User: What chemical problem does this site pose for a nanobody? The target is a DUF2283 domain-containing protein from Bacteria candidate phyla.

Target sequence: MIKNVNMKIQYDKIADAMYIYFKKGAVAQTKKISNRVLLDLDKEGNVLGMELLVASSQMSKKEIGKVSFEAPVYA

Starting nanobody: QVQLVESGGGVVQPGRSLRLSCAASGSISGLNFMGWYRQAPGKQRELVASIHTIVGTTNYADSVKGRFTISRDNSKNTMYLQMNSLKPEDTAVYYCYARSLSTDPDADNLFKNYWGQGTQVTVSS

In silico complex, binder last:
Amino acid sequence: MIKNVNMKIQYDKIADAMYIYFKKGAVAQTKKISNRVLLDLDKEGNVLGMELLVASSQMSKKEIGKVSFEAPVYA
Amino acid sequence: QVQLVESGGGVVQPGRSLRLSCAASGSISGLNFMGWYRQAPGKQRELVASIHTIVGTTNYADSVKGRFTISRDNSKNTMYLQMNSLKPEDTAVYYCYARSLSTDPDADNLFKNYWGQGTQVTVSS
Repeated sequence: MIKNVNMKIQYDKIADAMYIYFKKGAVAQTKKISNRVLLDLDKEGNVLGMELLVASSQMSKKEIGKVSFEAPVYA
Repeated sequence: QVQLVESGGGVVQPGRSLRLSCAASGSISGLNFMGWYRQAPGKQRELVASIHTIVGTTNYADSVKGRFTISRDNSKNTMYLQMNSLKPEDTAVYYCYARSLSTDPDADNLFKNYWGQGTQVTVSS
């Protein structure tokens, strides 16, 4: 089975950084939202990924390695 | 295949300064994060300073804020750590660290980590 993975979250324990991948694409620009939040954008401005720097100060260490996904139930 | 080579370590008296260098070579186009970590005997390796190589954002351990400065020379692919007002507590092996990031969701691991061999810094009278 080929899995179509559109979203992936991974924590870099060494850099204390979390990357949230939304979709595949070529990064045209990395935009600094703050000293702790970066966005990777394609040439049309769509978000490809987001990086959270100093992630342990922005969320609990117990939660960094865990993800819950809550979405509407579809028919 | 990234190689990191540190230099600039040595023995100095308290209050003096040192400048560490880390030259990066190889497949360096994917690197987006670099930093200095240190490990004293009997202690865990700890972050000293980091720099996001794309946007330039820096971060420092509280114990070195105001005394140490991380910087980068993009034309030489070299990162520096200027260490001023050195204290005996700064004695450690200092390691250069670099990270490449993949935005390909099919990759098993989005991060690849590279370490230098370390350079000894000793602060003693």

Advisor: The site is largely beta strand, with tyrosines and aliphatic side chains interspersed among acids and lysines. A binder has to cover the greasy patches without stranding the charges. The structures and binding effects discussed here all come from computational prediction, with nothing measured. Numbering is sequential along each chain, rather than by an antibody scheme.

User: Take a candidate with the nanobody's leucine 101 mutated to tryptophan, in CDR3.

Advisor: Predicted binding is reduced. Leu101 rests against target Tyr19, whereas the tryptophan version has no reliable placement. The indole may be too bulky here.

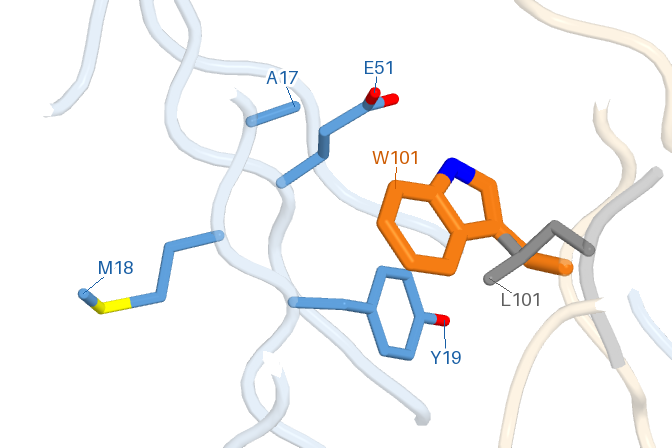
Leucine 101 to tryptophan near Tyr19 and Glu51, with the old side chain gray, the new one orange and target residues blue. Only one of the repeated predictions is pictured each time, with dashes for its possible hydrogen bonds; the discussion ignores those that don't recur across predictions.

User: What about threonine 57 to leucine, in CDR2?

Advisor: Predicted binding is essentially unchanged. Leucine keeps threonine's contact with target Asn35 and reaches Lys32, but the binder's Val55 loses Lys32, so the exchange may cancel out.

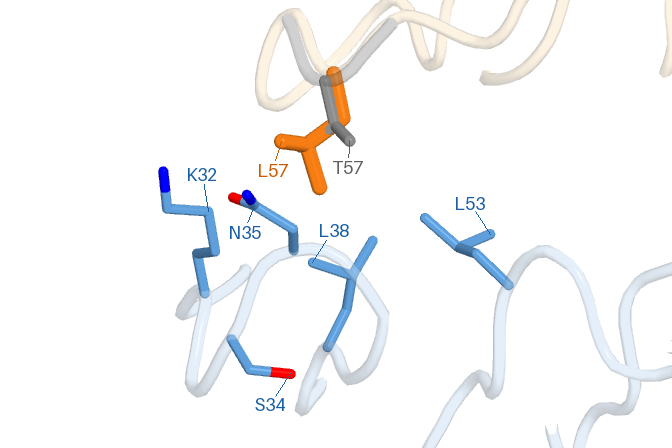
Threonine 57 to leucine, with target Lys32, Asn35 and Leu53.

User: And proline 105 to tyrosine, in CDR3?

Advisor: It comes out level in the prediction. Like proline, tyrosine touches target Tyr21 and Lys24. It adds contact with Asn6, including a hydrogen bond to that residue's backbone, and its own backbone bonds to Lys8. These additions bring no evident benefit.

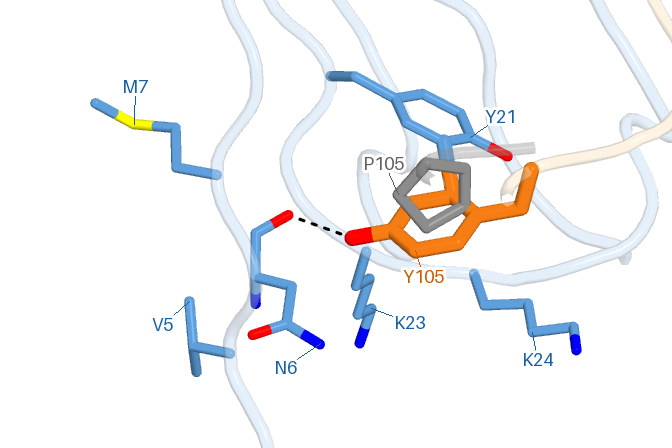
Proline 105 to tyrosine, with target Asn6, Tyr21 and Lys24.

User: Suppose valine 55 to leucine is combined with leucine 101 to aspartate.

Advisor: The pair is computed to be highly unfavorable. Val55 in CDR2 normally meets target Lys32 and Leu38, and Leu101 covers Tyr19, but this complex cannot be modelled with confidence. An acid near target Glu51 is a plausible liability, though neither mutation is isolated.

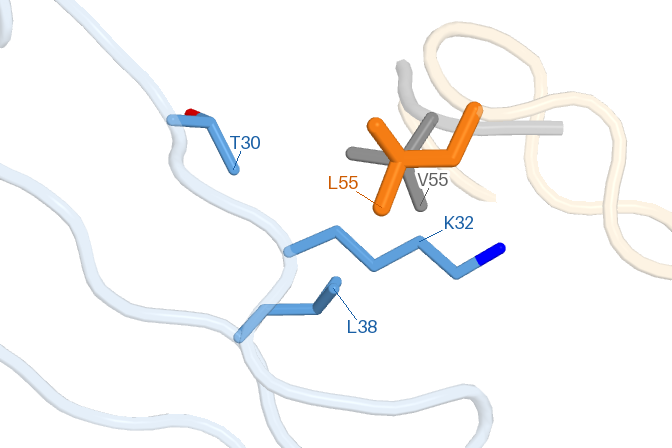
Valine 55 to leucine, with target Thr30, Lys32 and Leu38.

User: How does leucine 101 to proline fare?

Advisor: It falls far behind in the prediction, with no dependable binding geometry. Proline shortens the side chain that lay on target Tyr19 and constrains the backbone, possibly distorting CDR3.

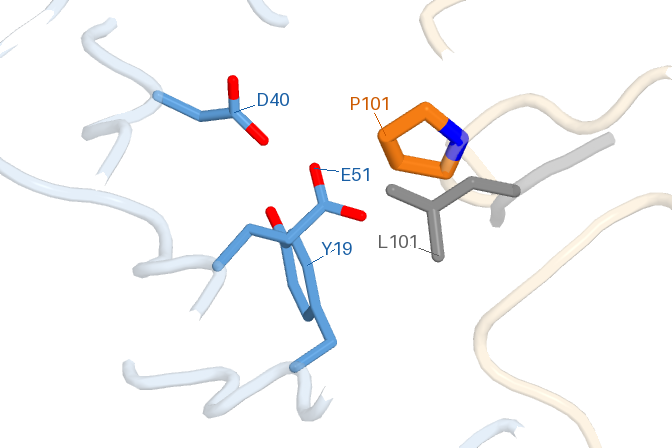
Leucine 101 to proline, with target Tyr19, Asp40 and Glu51.

User: What does arginine 99 to aspartate do in CDR3?

Advisor: It is predicted to diminish binding. Arg99 forms salt bridges with target Asp12 and Glu51. Aspartate would face both with a like charge, which may explain why no convincing arrangement emerges.

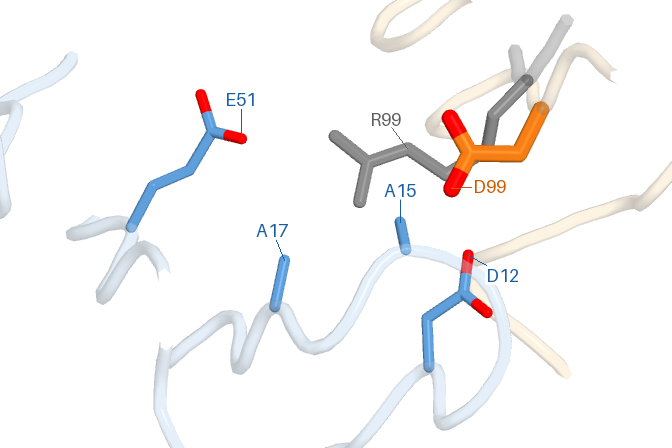
Arginine 99 to aspartate, with target Asp12 and Glu51.

User: Consider isoleucine 54 to lysine, in CDR2.

Advisor: Predicted binding is improved, and this candidate becomes the baseline. Both side chains lie against target Thr30, which the binder's Val55 now touches too. Lysine may offer its hydrocarbon stem while leaving its charge in water, but no salt bridge appears and the contacts explain little.

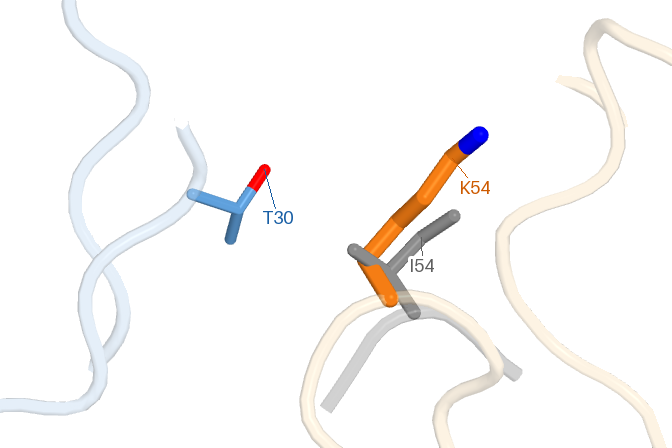
Isoleucine 54 to lysine, beside target Thr30.

User: On that baseline, what about asparagine 109 to aspartate?

Advisor: The prediction hardly moves. This CDR3 asparagine only grazes target Gln10, and aspartate has no persistent partner, suggesting a peripheral position.

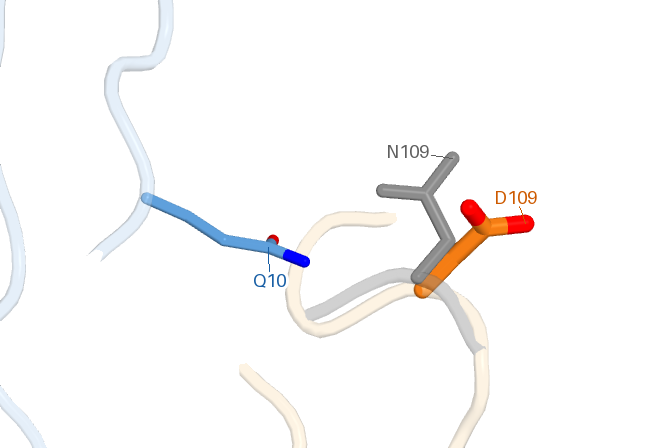
Asparagine 109 to aspartate, near target Gln10.

User: And asparagine 32 to arginine, in CDR1, together with leucine 101 to threonine?

Advisor: This candidate is inferior by the predicted score. Asn32 only brushes target Glu51, while arginine forms salt bridges with Glu51 and Asp40, and Thr101 still touches Tyr19. However, the binder's Ala107 and Leu110 lose their backbone hydrogen bonds to target Lys8 and Gln10. That loss may outweigh the new contacts, and either mutation could be responsible.

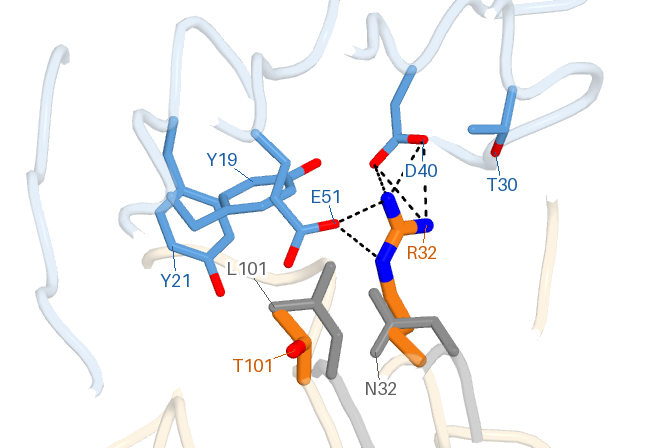
Asparagine 32 to arginine and leucine 101 to threonine, with target Tyr19, Asp40 and Glu51.

User: How about arginine 99 to isoleucine?

Advisor: It is computed to be unfavorable. Isoleucine gives up the salt bridges to target Asp12 and Glu51 for nonpolar contact with Ile14 and Ala15. Even with the binder's Phe33 reaching Leu53 and Phe111 reaching Ala17, the trade apparently does not pay.

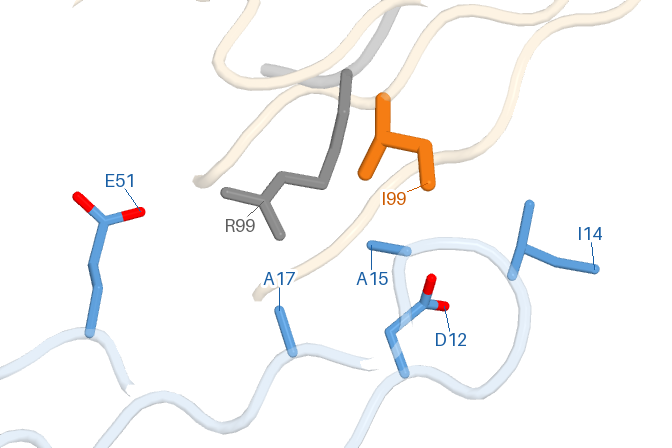
Arginine 99 to isoleucine, with target Asp12, Ile14, Ala15 and Glu51.

User: What happens with threonine 57 to isoleucine plus arginine 99 to phenylalanine?

Advisor: They come out ahead in the prediction, and both join Lys54 in the baseline. Position 57 trades a hydrogen bond to the backbone of target Asn35 for side-chain contact with Lys32, Asn35 and Leu53. Phe99 forgoes the salt bridges and covers target Ala15 and Ala17, while the binder's Tyr97 gains a hydrogen bond to Asp12. A flat ring may suit those small alanines better than isoleucine does, but the credit belongs to the pair.

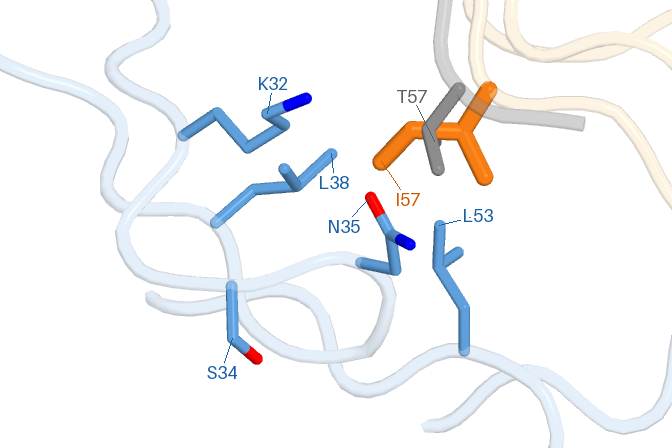
Threonine 57 to isoleucine, with target Lys32, Asn35 and Leu53.

User: From there, what does leucine 110 to arginine do in CDR3?

Advisor: Predicted binding is sharply reduced. Leu110 nestles against target Lys8, Gln10 and Tyr21, and its backbone bonds to Gln10. With arginine the placement becomes uncertain, perhaps because a long cation fits poorly beside Lys8.

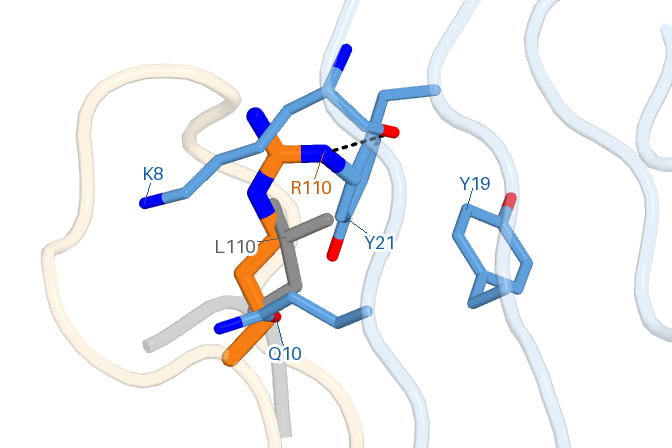
Leucine 110 to arginine, with target Lys8, Gln10 and Tyr21.

User: And leucine 110 to proline?

Advisor: That is computed to be strongly unfavorable. Proline still touches target Gln10 but loses Lys8, Tyr21 and the backbone hydrogen bond, consistent with its lack of an amide hydrogen. CDR3 finds new contacts elsewhere, while the binder's Lys54 and Val55 lose target Thr30, suggesting a wider shift.

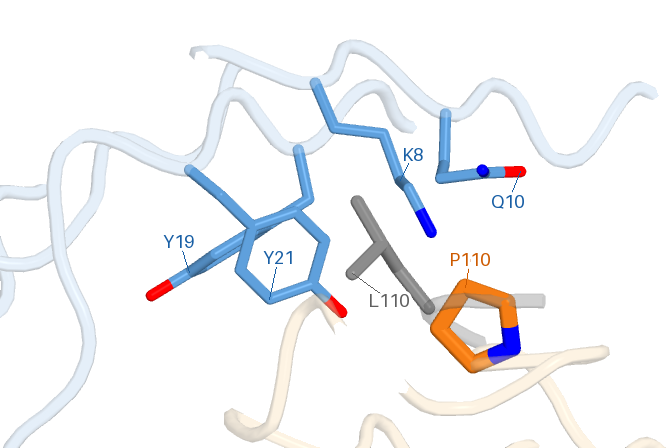
Leucine 110 to proline, with target Lys8, Gln10 and Tyr21.

User: What about leucine 101 to proline with leucine 110 to valine?

Advisor: The combination comes out far behind in the prediction. Pro101 keeps target Tyr19 but loses the Glu51 contact that leucine has in this baseline. Val110 merely touches Gln10, and the backbone bonds to Gln10 from binder positions 108 and 110 disappear. Since Pro101 alone is very costly in the starting design, valine's share is unclear.

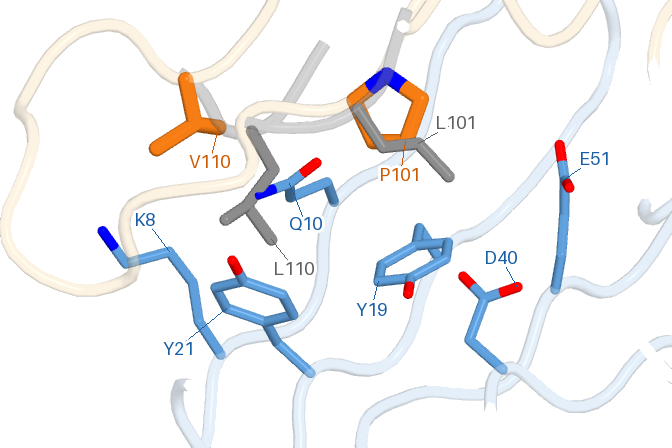
Leucine 101 to proline and leucine 110 to valine, with target Gln10, Tyr19 and Glu51.

User: How does proline 105 to serine compare?

Advisor: It is predicted to boost binding and is carried into the baseline. Serine only skims target Lys24, giving up proline's contact with Tyr21 and backbone bond to Lys8. The gains appear at the binder's Thr103, which now meets target Tyr19 and hydrogen bonds to the Gly25 backbone. A small, flexible residue may let the loop settle in a way that proline and tyrosine do not, although tyrosine is seen only in the starting design.

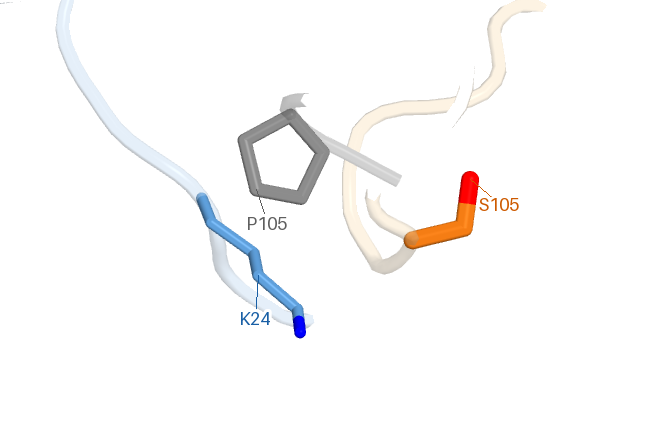
Proline 105 to serine near target Lys24, with the old binder laid onto the new pose.

User: Now phenylalanine 111 to isoleucine, also in CDR3?

Advisor: Predicted binding is reduced. The ring spans target Gln10, Tyr11, Asp12, Ala17 and Tyr19. Isoleucine retains only Gln10, adding a backbone bond there, and although the binder's Leu110 picks up Tyr19, the lost coverage probably matters more.

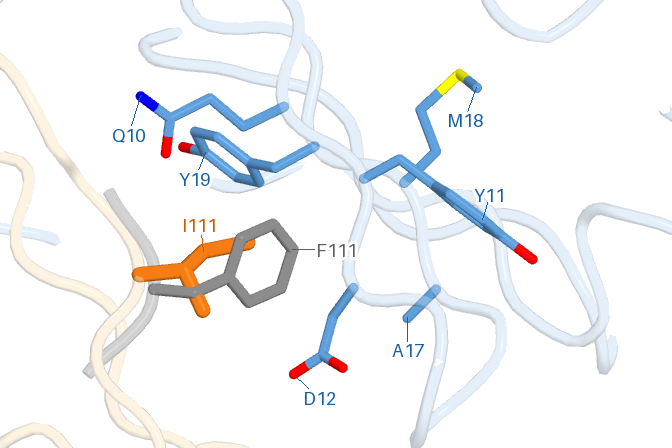
Phenylalanine 111 to isoleucine, with target Gln10, Tyr11, Asp12, Ala17 and Tyr19.

User: And aspartate 108 to glutamate?

Advisor: It is computed to be about neutral. Either CDR3 acid bonds to target Lys8 and Gln10 through its own backbone, so side-chain length seems unimportant. The binder's Asp104 loses a backbone bond to Gly25 without apparent cost, and Asp108 stays.

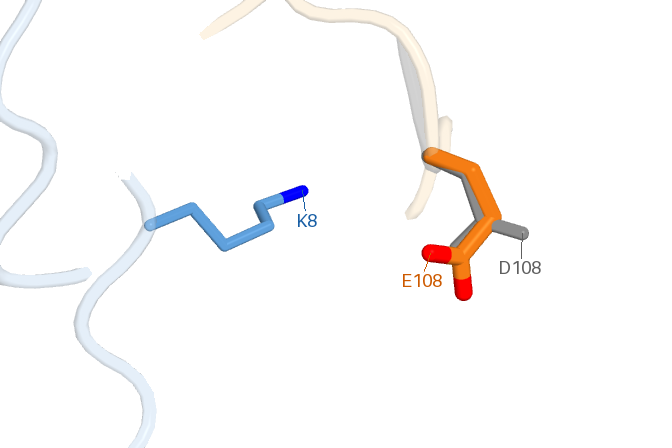
Aspartate 108 to glutamate, near target Lys8.

User: Which design is best overall?

Advisor: The one carrying isoleucine 54 to lysine, threonine 57 to isoleucine, arginine 99 to phenylalanine and proline 105 to serine. It comes out far ahead of the start in the prediction, with a confidently modelled interface.

Final sequence: QVQLVESGGGVVQPGRSLRLSCAASGSISGLNFMGWYRQAPGKQRELVASIHTKVGITNYADSVKGRFTISRDNSKNTMYLQMNSLKPEDTAVYYCYAFSLSTDSDADNLFKNYWGQGTQVTVSS

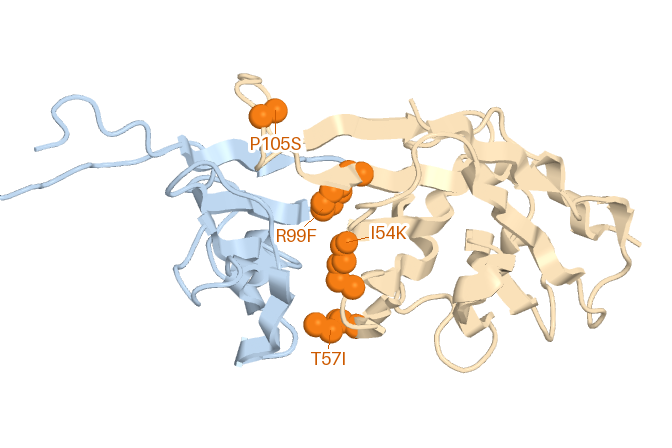
The whole final complex, with the target pale blue, the binder pale orange and side chains that differ from the start as orange spheres.

User: So what does this target want from a binder?

Advisor: The predictions favor a CDR3 that combines hydrophobic coverage with backbone hydrogen bonds. Leu101 suits target Tyr19, Leu110 fits among Lys8, Gln10 and Tyr21, and Phe111 supplies a broad aromatic face. The backbone of binder residues 107, 108 and 110 engages target Lys8 and Gln10, while serine at 105 appears to help Thr103 reach Gly25.

Elsewhere they favor Lys54 beside target Thr30 and, as a pair, Ile57 near Leu53 with Phe99 over Ala15 and Ala17. The binder's Tyr37, Tyr97 and Trp115 surround target Ile14, and His52 bonds to Glu51, though no candidate tests these.

They disfavor proline or tryptophan at 101, proline or arginine at 110, isoleucine at 111, and aspartate or isoleucine at 99. Extra contacts, even salt bridges, do not guarantee better predicted binding, particularly when backbone hydrogen bonds to the target's Lys8 and Gln10 are lost along the way.